Substitutions in a helical minibinder directed at the TPR repeat-containing protein YrrB

A tyrosine in a short loop between two helices marked the site addressed on the TPR repeat-containing protein YrrB, from the Terrabacteria group. Nonpolar side chains lay beside it, with charged and polar residues farther out. None of the binders described here was made or assayed, so all structures and effects on binding are predictions.

Target sequence, which may be one domain of the protein: MYKKLGEKEAALADYCKALEINSDYTLVYYNRGNLYKDTDKKEAALADYNKAIELNPNYVDAYNNRGLLYQSMKKYDKALADYEKAIEIKPNEAQVYNNRGVLYRNMKKYDKALADYNKALEINPNYELAKNNIKNLENLGDS

Starting binder, 65 residues: MTAEERDALFREAIRLIAELIEKKDPAAEEAARRALKEFDEHAADGDKTDDDYDRVIDRYIRPFL

Here is the predicted structure of the unmutated complex.
């Protein structure tokens, strides 16, 4: 943790330095947003994802990760909209379906969660996270 | 390449770009701008976002360090 925290502070400084030479680098905002999310700086992460999407409205990863951020804030409607946008842009991303499945599970919409986990496996049959999520959902049904 | 591996590689690329910027040299700064533009071009093409971050580092960054 101690060493890891110093590396994240150094990475943040490096991102900021890159943005000083030009303020329109989509990938820098996206990755700084990831760093802010990983350090629980949710408002800063949101601002950076918003900027990445402004600069590239088709950047699937930014919608996916903003969806995860909104979900952690329990803003489920906004998270759903972001996952739906990611799927609209690129419909064959297994991770996005798995993440929407987790969202539906949190909303107790278990049939929709199962459908999304199965879609993730259809796209990537080796997606262990989706397999585990299906098992966890089946265990809820058995209780 | 996993998202975690991609994030780590981009973090290393940004560290090297920060080194270029610290040189206070117009050629090094232009190399930094070109490298960042190349990364954004790869991100804009969904099929290229995971494409060869090492290639951008080796072509656009390392020669100017």
């Amino acid at each position: 943790m101690y060493k890891k925290l110093g590396e994240k502070e150094a990475a943040l400084a490096d991102y900021c330095k890159a943005l000083e030479i030009n303020s329109d680098y989509t990938l820098v905002y996206y990755n700084r947003g990831n760093l802010y999310k990983d350090t629980d700086k949710k408002e800063a992460a949101l601002a950076d994802y918003n900027k990445a999407i402004e600069l590239n409205p088709n950047y699937v990863d930014a919608y996916n990760n903003r969806g995860l951020l909104y979900q952690s804030m329990k803003k489920y409607d906004k998270a759903l909209a972001d996952y739906e946008k990611a799927i609209e842009i690129k419909p064959n991303e297994a991770q996005v379906y798995n993440n929407r499945g987790v969202l539906y599970r949190n909303m107790k919409k278990y049939d929709k969660a199962l459908a999304d986990y199965n879609k993730a496996l259809e796209i990537n049959p080796n997606y262990e996270l989706a397999k585990n999520n299906i098992k966890n959902l089946e265990n809820l049904g058995d209780s | 390449m996993t998202a975690e591996e991609r994030d780590a590689l981009f973090r290393e690329a940004i560290r090297l770009i920060a080194e270029l910027i610290e040189k206070k040299d117009p050629a090094a700064e232009e190399a930094a701008r070109r490298a960042l533009k190349e990364f954004d071009e790869h991100a804009a093409d969904g099929d290229k976002t995971d494409d060869d971050y090492d290639r951008v580092i080796d072509r656009y960054i390392r020669p100017f360090l």

In the starting model, the binder's first helix lay against the target helix carrying Asp14, Tyr15 and Lys17, and its second helix crossed target Tyr25, Thr26 and Leu27. Each step introduced substitutions into the best design so far, called the template, and was compared with it.

Step 1, Arg6Gln/Leu36Arg, ranked far lower than the starting design. Leu36, in the binder's second helix, had rested against target Ala18, Ile21 and Tyr25, whereas Arg6 in the first helix had no stable partner. The variant could not be placed reliably on the target. A charge on that nonpolar patch was a plausible cause, although the substitutions were not examined separately.

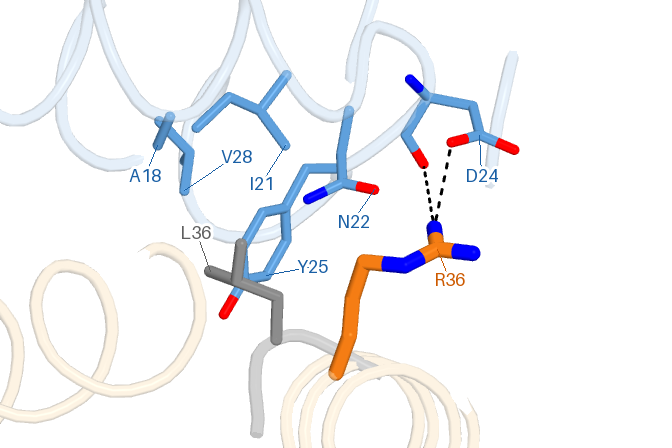
Leu36Arg, with the old side chain in gray, the new one in orange and target residues, including Ala18, Ile21 and Tyr25, in blue. Throughout, dashed lines are the polar contacts of just the one model drawn; the description keeps to bonds found in a majority of the models.

In step 2, Ile14Trp/Asp47Glu was predicted to be strongly deleterious. Binder Ile14, in the first helix, had lain against target Asp14 and Tyr15, and binder loop residue Asp47 had formed a salt bridge with target Lys90. No dependable bound arrangement emerged. Since glutamate preserved the charge, the bulky indole was the likelier source of trouble.

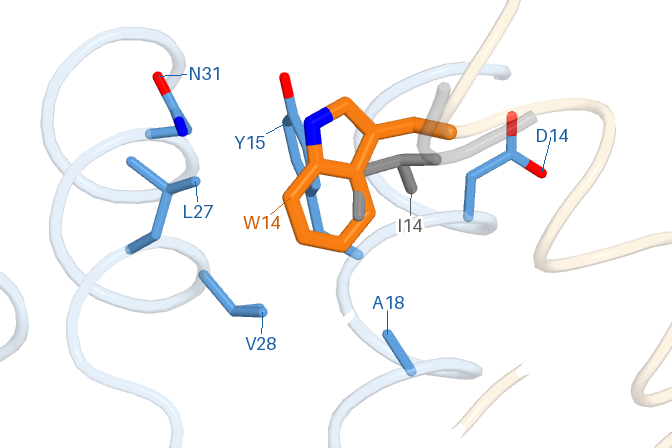
Ile14Trp beside target Asp14, Tyr15, Ala18 and Val28.

Leu36Met/Tyr53Trp, in step 3, underperformed in silico. Methionine kept the contact with target Tyr25 but not those with Ala18 and Ile21, suggesting that the unbranched chain filled this patch less well. In the binder's third helix, Trp53 settled against target Leu27, which tyrosine had only grazed, while binder Phe39 lost its contact with that leucine.

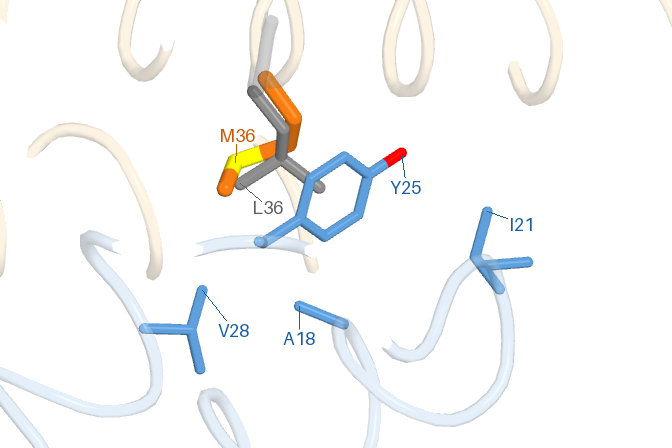
Leu36Met among target Ala18, Ile21, Tyr25 and Val28.

For Ala18Arg/Ala43Leu in step 4, the predicted effect was negative. Arg18 in the binder's first helix gained a salt bridge to target Asp14 and reached Lys17, but binder Glu22 no longer packed against that lysine. In the second helix, Ala43 had fitted against target Leu27 and Tyr59, whereas the larger leucine merely brushed Leu27. The backbone hydrogen bond from binder Gly46 to target Lys90 also disappeared. These losses apparently outweighed the new ion pair.

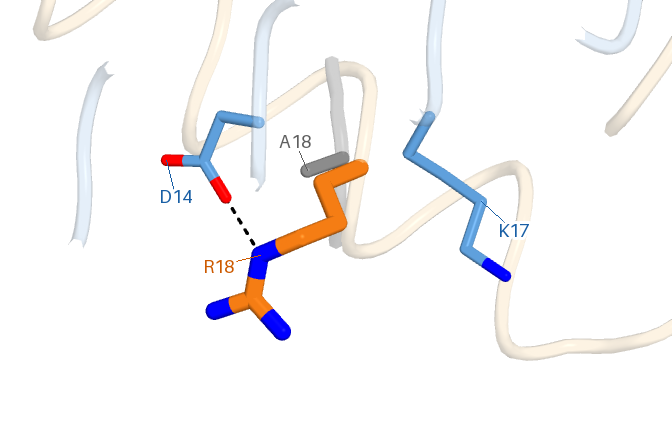
Ala18Arg next to target Asp14 and Lys17.

Step 5 introduced Phe10Val/Arg11Leu into the first helix and was expected to hurt binding greatly. The Phe10 ring had spanned target Tyr15, Leu27, Val28 and Asn31, of which valine reached only Leu27. Binder Leu11 met target Tyr2 and Tyr15, where arginine had met Ala11. The new contacts probably could not replace the broad aromatic surface.

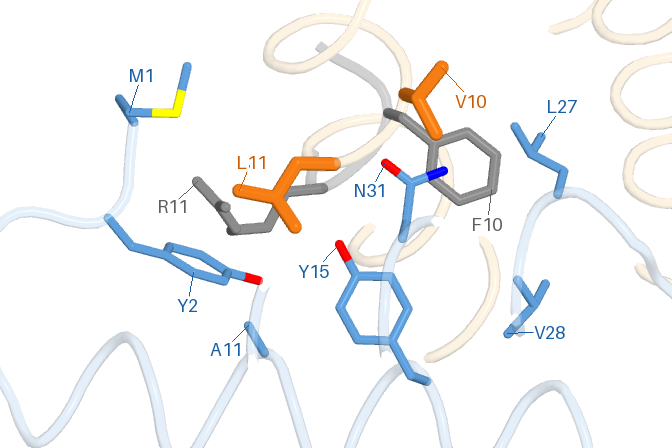
Phe10Val/Arg11Leu with target Tyr2, Ala11, Tyr15, Leu27, Val28 and Asn31.

Ile21His/Asp40Glu ranked far lower in step 6. Asp40, in the binder's second helix, had packed against target Tyr25 and Thr26 and hydrogen-bonded to the backbone of Thr26 and Leu27. These last residues began a helix, where exposed amide groups typically suit a carboxylate. The longer glutamate kept the bond to Leu27 alone, and the binder shifted. In its first helix, His21 retained isoleucine's contact with target Ile21 but lost Lys17.

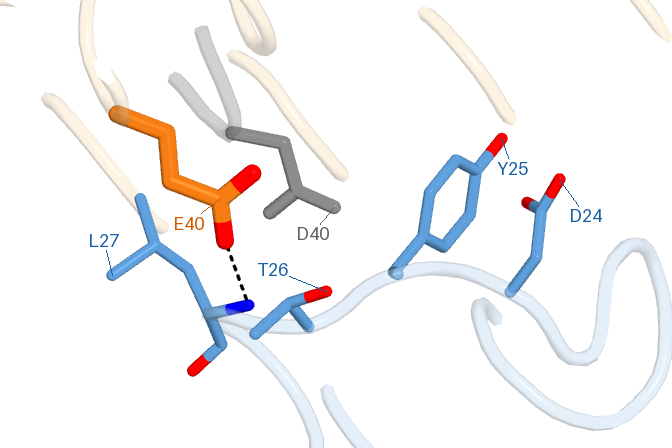
Asp40Glu facing target Asp24, Tyr25, Thr26 and Leu27.

Step 7, Ile21Leu/Asp40Leu, underperformed by a wide margin in silico, and the binder's position became uncertain. The change at binder position 21 altered only the branching of a nonpolar side chain. Leucine at position 40, however, could not accept hydrogen bonds from the target backbone, which may have been the greater cost.

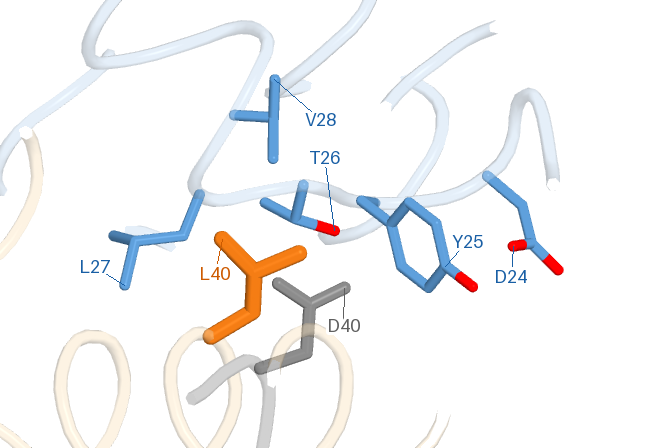
Asp40Leu, superimposed on the template's pose, near target Tyr25, Thr26 and Leu27.

The predicted effect of Arg6Leu/Ile14Lys, in step 8, was strongly negative. No reliable complex was obtained, so the new contacts could not be read. Binder Arg6 had no persistent contact to lose, which pointed toward position 14. Although lysine might have paired with target Asp14, its charged, flexible chain was presumably a poor replacement for isoleucine against Tyr15.

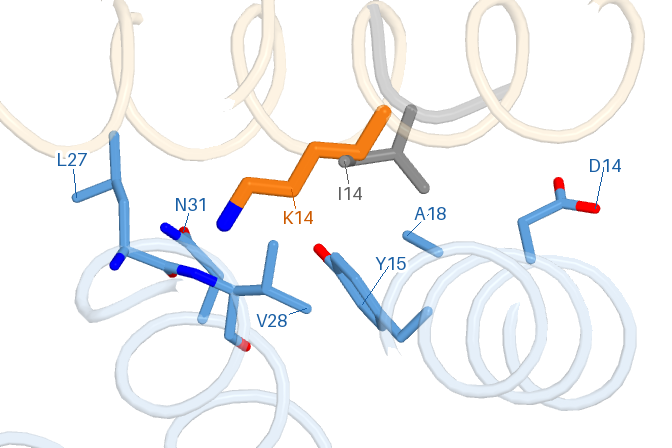
Ile14Lys, superimposed on the template's pose, near target Asp14, Tyr15 and Ala18.

In step 9, Ile21Lys/Arg33Glu ranked lower. Binder Ile21 and the second-helix Arg33 had both leaned on target Ile21, and their replacements scarcely reached it. Along the first helix, Asp7 gained a hydrogen bond to target Tyr15, Ile14 exchanged that tyrosine for target Lys17 and Ala18, and Phe10 lost target Asn31. Poorer coverage of the target isoleucine may have contributed.

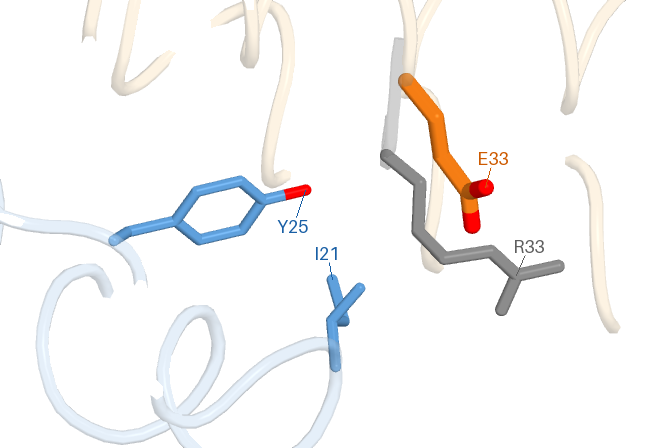
Arg33Glu beside target Ile21 and Tyr25.

Glu22His/Leu36Ile, in step 10, was predicted to be highly deleterious and gave no trustworthy placement. Histidine removed the first-helix carboxylate that had paired with target Lys17. Isoleucine kept binder position 36 nonpolar but branched closer to the backbone, perhaps spoiling the fit against target Ala18, Ile21 and Tyr25. Either change, or both, could have been responsible.

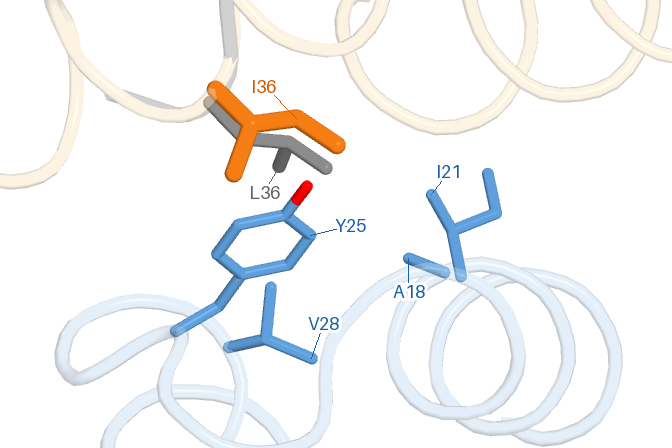
Leu36Ile among target Ala18, Ile21, Tyr25 and Val28.

Step 11, Ile21Val/Asp40Asn, ranked far below the template. The smaller valine still met target Ile21 but no longer Lys17. Asparagine preserved the hydrogen bonds to the backbone of target Thr26 and Leu27 while losing the packing against Thr26, and binder Phe39 and Gly46 released target Leu27 and Lys90, respectively. A neutral amide may have complemented the start of the target helix less well than a negative charge.

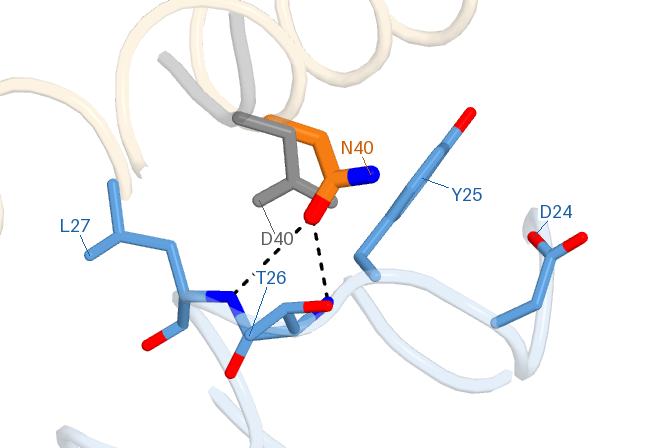
Asp40Asn facing target Asp24, Tyr25, Thr26 and Leu27.

With Ala32Met/Asp40Phe, step 12 was expected to hurt binding severely. Second-helix Ala32 had just reached target Ile21, and methionine found no lasting partner. Phenylalanine lay against target Tyr25, Leu27 and Val28 without the backbone hydrogen bonds. The binder moved, its Phe10 leaving target Tyr15, Leu27 and Asn31 as its Asp7 engaged Tyr15 and Asn31. Nonpolar bulk seemed unable to replace the polar anchor.

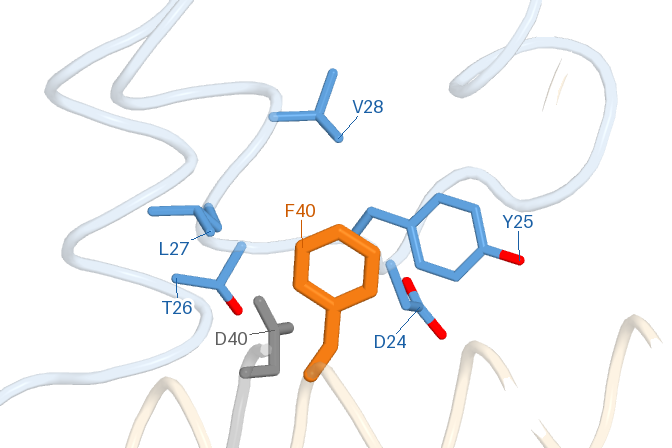
Asp40Phe with target Tyr25, Thr26, Leu27 and Val28.

Arg11Leu/Ile14Leu underperformed in silico in step 13. Binder Leu14 had the same partners as isoleucine, Leu11 added target Tyr15 to its contact with Ala11, and binder Arg15 gained a salt bridge to target Asp14. However, binder Phe10, Phe39 and Gly46 lost target Tyr15, Leu27 and Lys90, respectively. The leucines may have disturbed the existing fit around Tyr15.

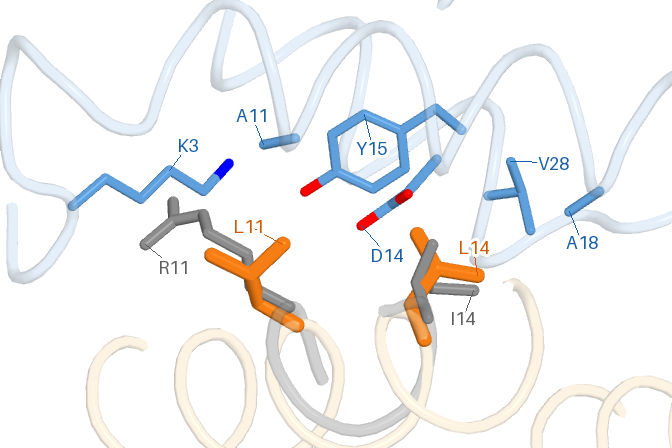
Arg11Leu/Ile14Leu against target Ala11, Asp14, Tyr15 and Ala18.

In step 14, Arg15Tyr/Arg33Trp had a large negative predicted effect. Binder Arg15, in the first helix, had only skimmed target Asp14, while Arg33 had rested on target Ile21. The variant had no well-defined position on the target, leaving it unclear whether aromatic bulk or the loss of positive charge mattered more.

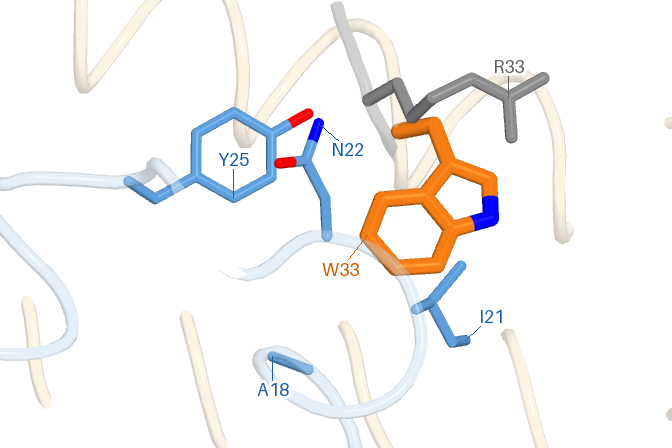
Arg33Trp beside target Ala18, Ile21, Asn22 and Tyr25.

Step 15, Glu29Ile/Arg33Lys, outperformed the starting design in silico and became the template. Both original residues, in the second helix, had packed against target Ile21. Lysine continued to do so, while isoleucine made only glancing contact. Elsewhere, binder Asp7 gained a hydrogen bond to target Asn34, and binder Phe39 lost target Leu27. The local contacts did not explain the gain, and neither substitution could be credited alone.

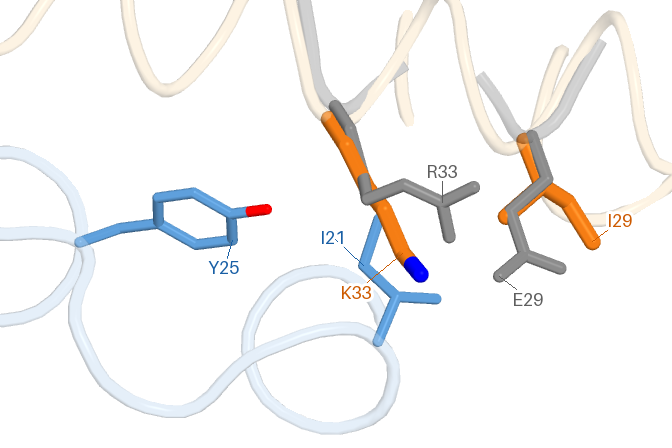
Glu29Ile/Arg33Lys beside target Ile21 and Tyr25.

Arg6Leu/Ala44Gly, in step 16, ranked lower than the new template. In that template binder Arg6 formed a salt bridge with target Asp61, which leucine could not maintain, and the bridge from binder Arg11 to target Asp14 was also lost. Like the alanine before it, binder Gly44 remained at the fringe, near target Asn56. The lost ion pairs possibly outweighed the renewed packing of binder Leu36 against target Ala18 and Ile21.

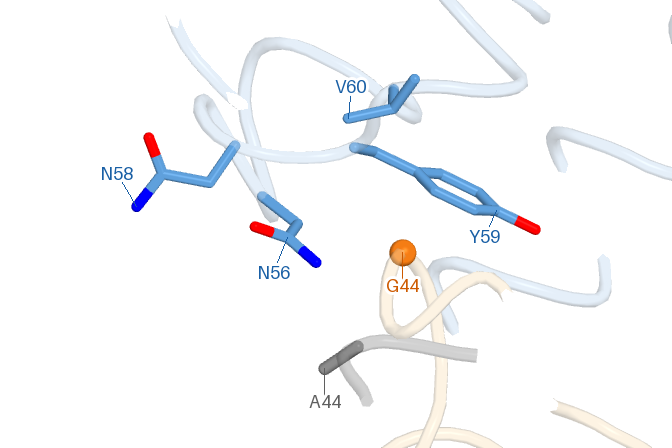
Ala44Gly, with the template superimposed on the variant's pose, near target Asn56, Asn58, Tyr59 and Val60.

Step 17, Ala3Thr/Asp40Asn, was predicted to be strongly deleterious. Ala3, early in the first helix, had lightly touched target Asp61 and Gln95, and threonine made no steady contact. Asn40 reproduced the aspartate's contacts, although binder Arg11 lost its salt bridge to target Asp14. These differences hardly explained so large a drop, but the parallel with step 11 suggested that the charge at position 40 mattered.

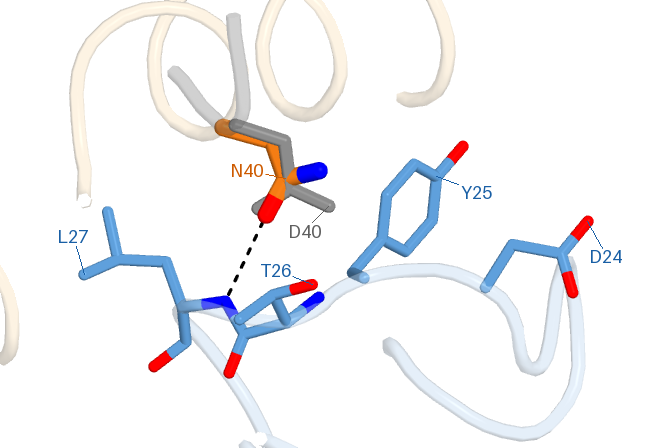
Asp40Asn alongside target Asp24, Tyr25, Thr26 and Leu27.

In step 18, Ala3Gln/Lys48Gln ranked higher, and both substitutions were carried forward. Unlike alanine, binder Gln3 hydrogen-bonded to target Tyr30, Asn64 and Asn65 and lay against Asp61. In the binder loop, Gln48 grazed target Leu27 and Tyr59, where lysine had made no stable contact. The long amide at position 3 was the more visible explanation, though it was not isolated. The gain came despite binder Arg6 approaching the like-charged target Lys90.

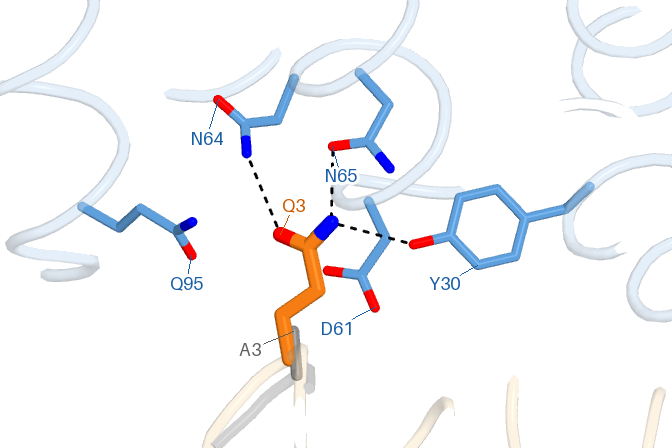
Ala3Gln among target Tyr30, Asp61, Asn64, Asn65 and Gln95.

Asp7Asn/Glu22Asp, in step 19, was predicted to be about neutral, and the template was retained. In the first helix, Asn7 kept the hydrogen bond to target Tyr30 and removed a negative charge near Asp61, but lost the bond to Asn34. The shorter binder Asp22 still formed the salt bridge with target Lys17. Gains and losses may have roughly cancelled.

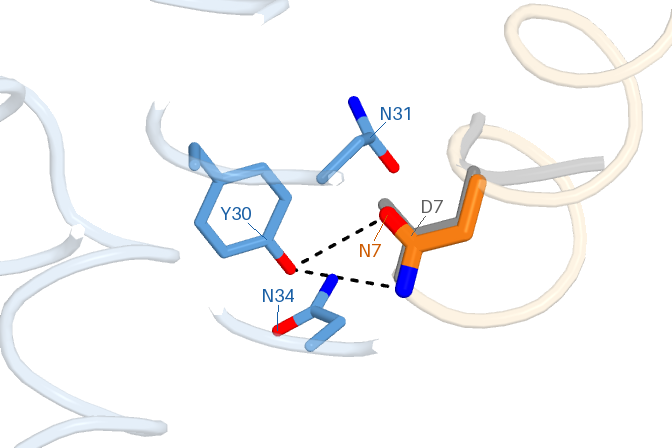
Asp7Asn near target Tyr30, Asn31 and Asn34.

The best design overall was that of step 18, carrying Ala3Gln/Glu29Ile/Arg33Lys/Lys48Gln. It ranked far higher than the starting design, and its interface was predicted with confidence.

Final sequence: MTQEERDALFREAIRLIAELIEKKDPAAIEAAKRALKEFDEHAADGDQTDDDYDRVIDRYIRPFL

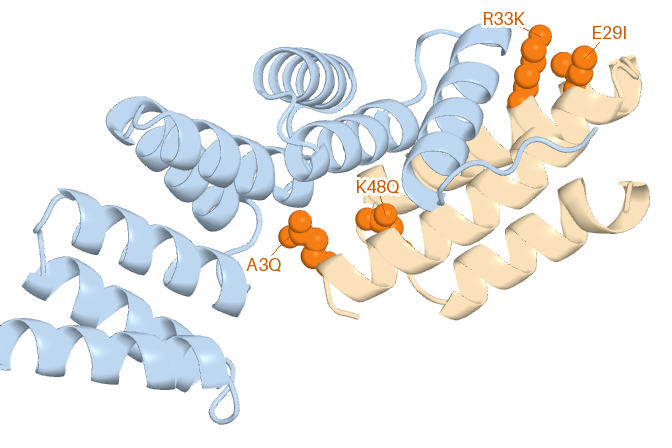
The whole final complex, with the target in pale blue, the binder in pale orange and the side chains that differ from the start as orange spheres.

Taken together, the predictions favored a closely fitted nonpolar center: binder Phe10 against target Leu27, Val28 and Asn31, binder Ile14 against Asp14 and Tyr15, binder Leu36 against Tyr25, and a small Ala43 against Leu27 and Tyr59. They favored aspartate at binder position 40, facing the backbone of target Thr26 and Leu27, since every variant that replaced it ranked far lower. Toward the edges, the preferred binder covered target Ile21 with its own Ile21 and Lys33 and extended Gln3 toward target Tyr30, Asn64 and Asn65. It also matched charges, with Arg6 opposite target Asp61, Arg11 opposite Glu7 and Asp14, and an acidic residue at position 22 opposite Lys17. Because substitutions came in pairs, these assignments remained inferences. Within that limit, the predictions argued against shrinking binder Phe10, placing bulk or charge at position 14, reshaping or charging Leu36, and lengthening or neutralizing Asp40.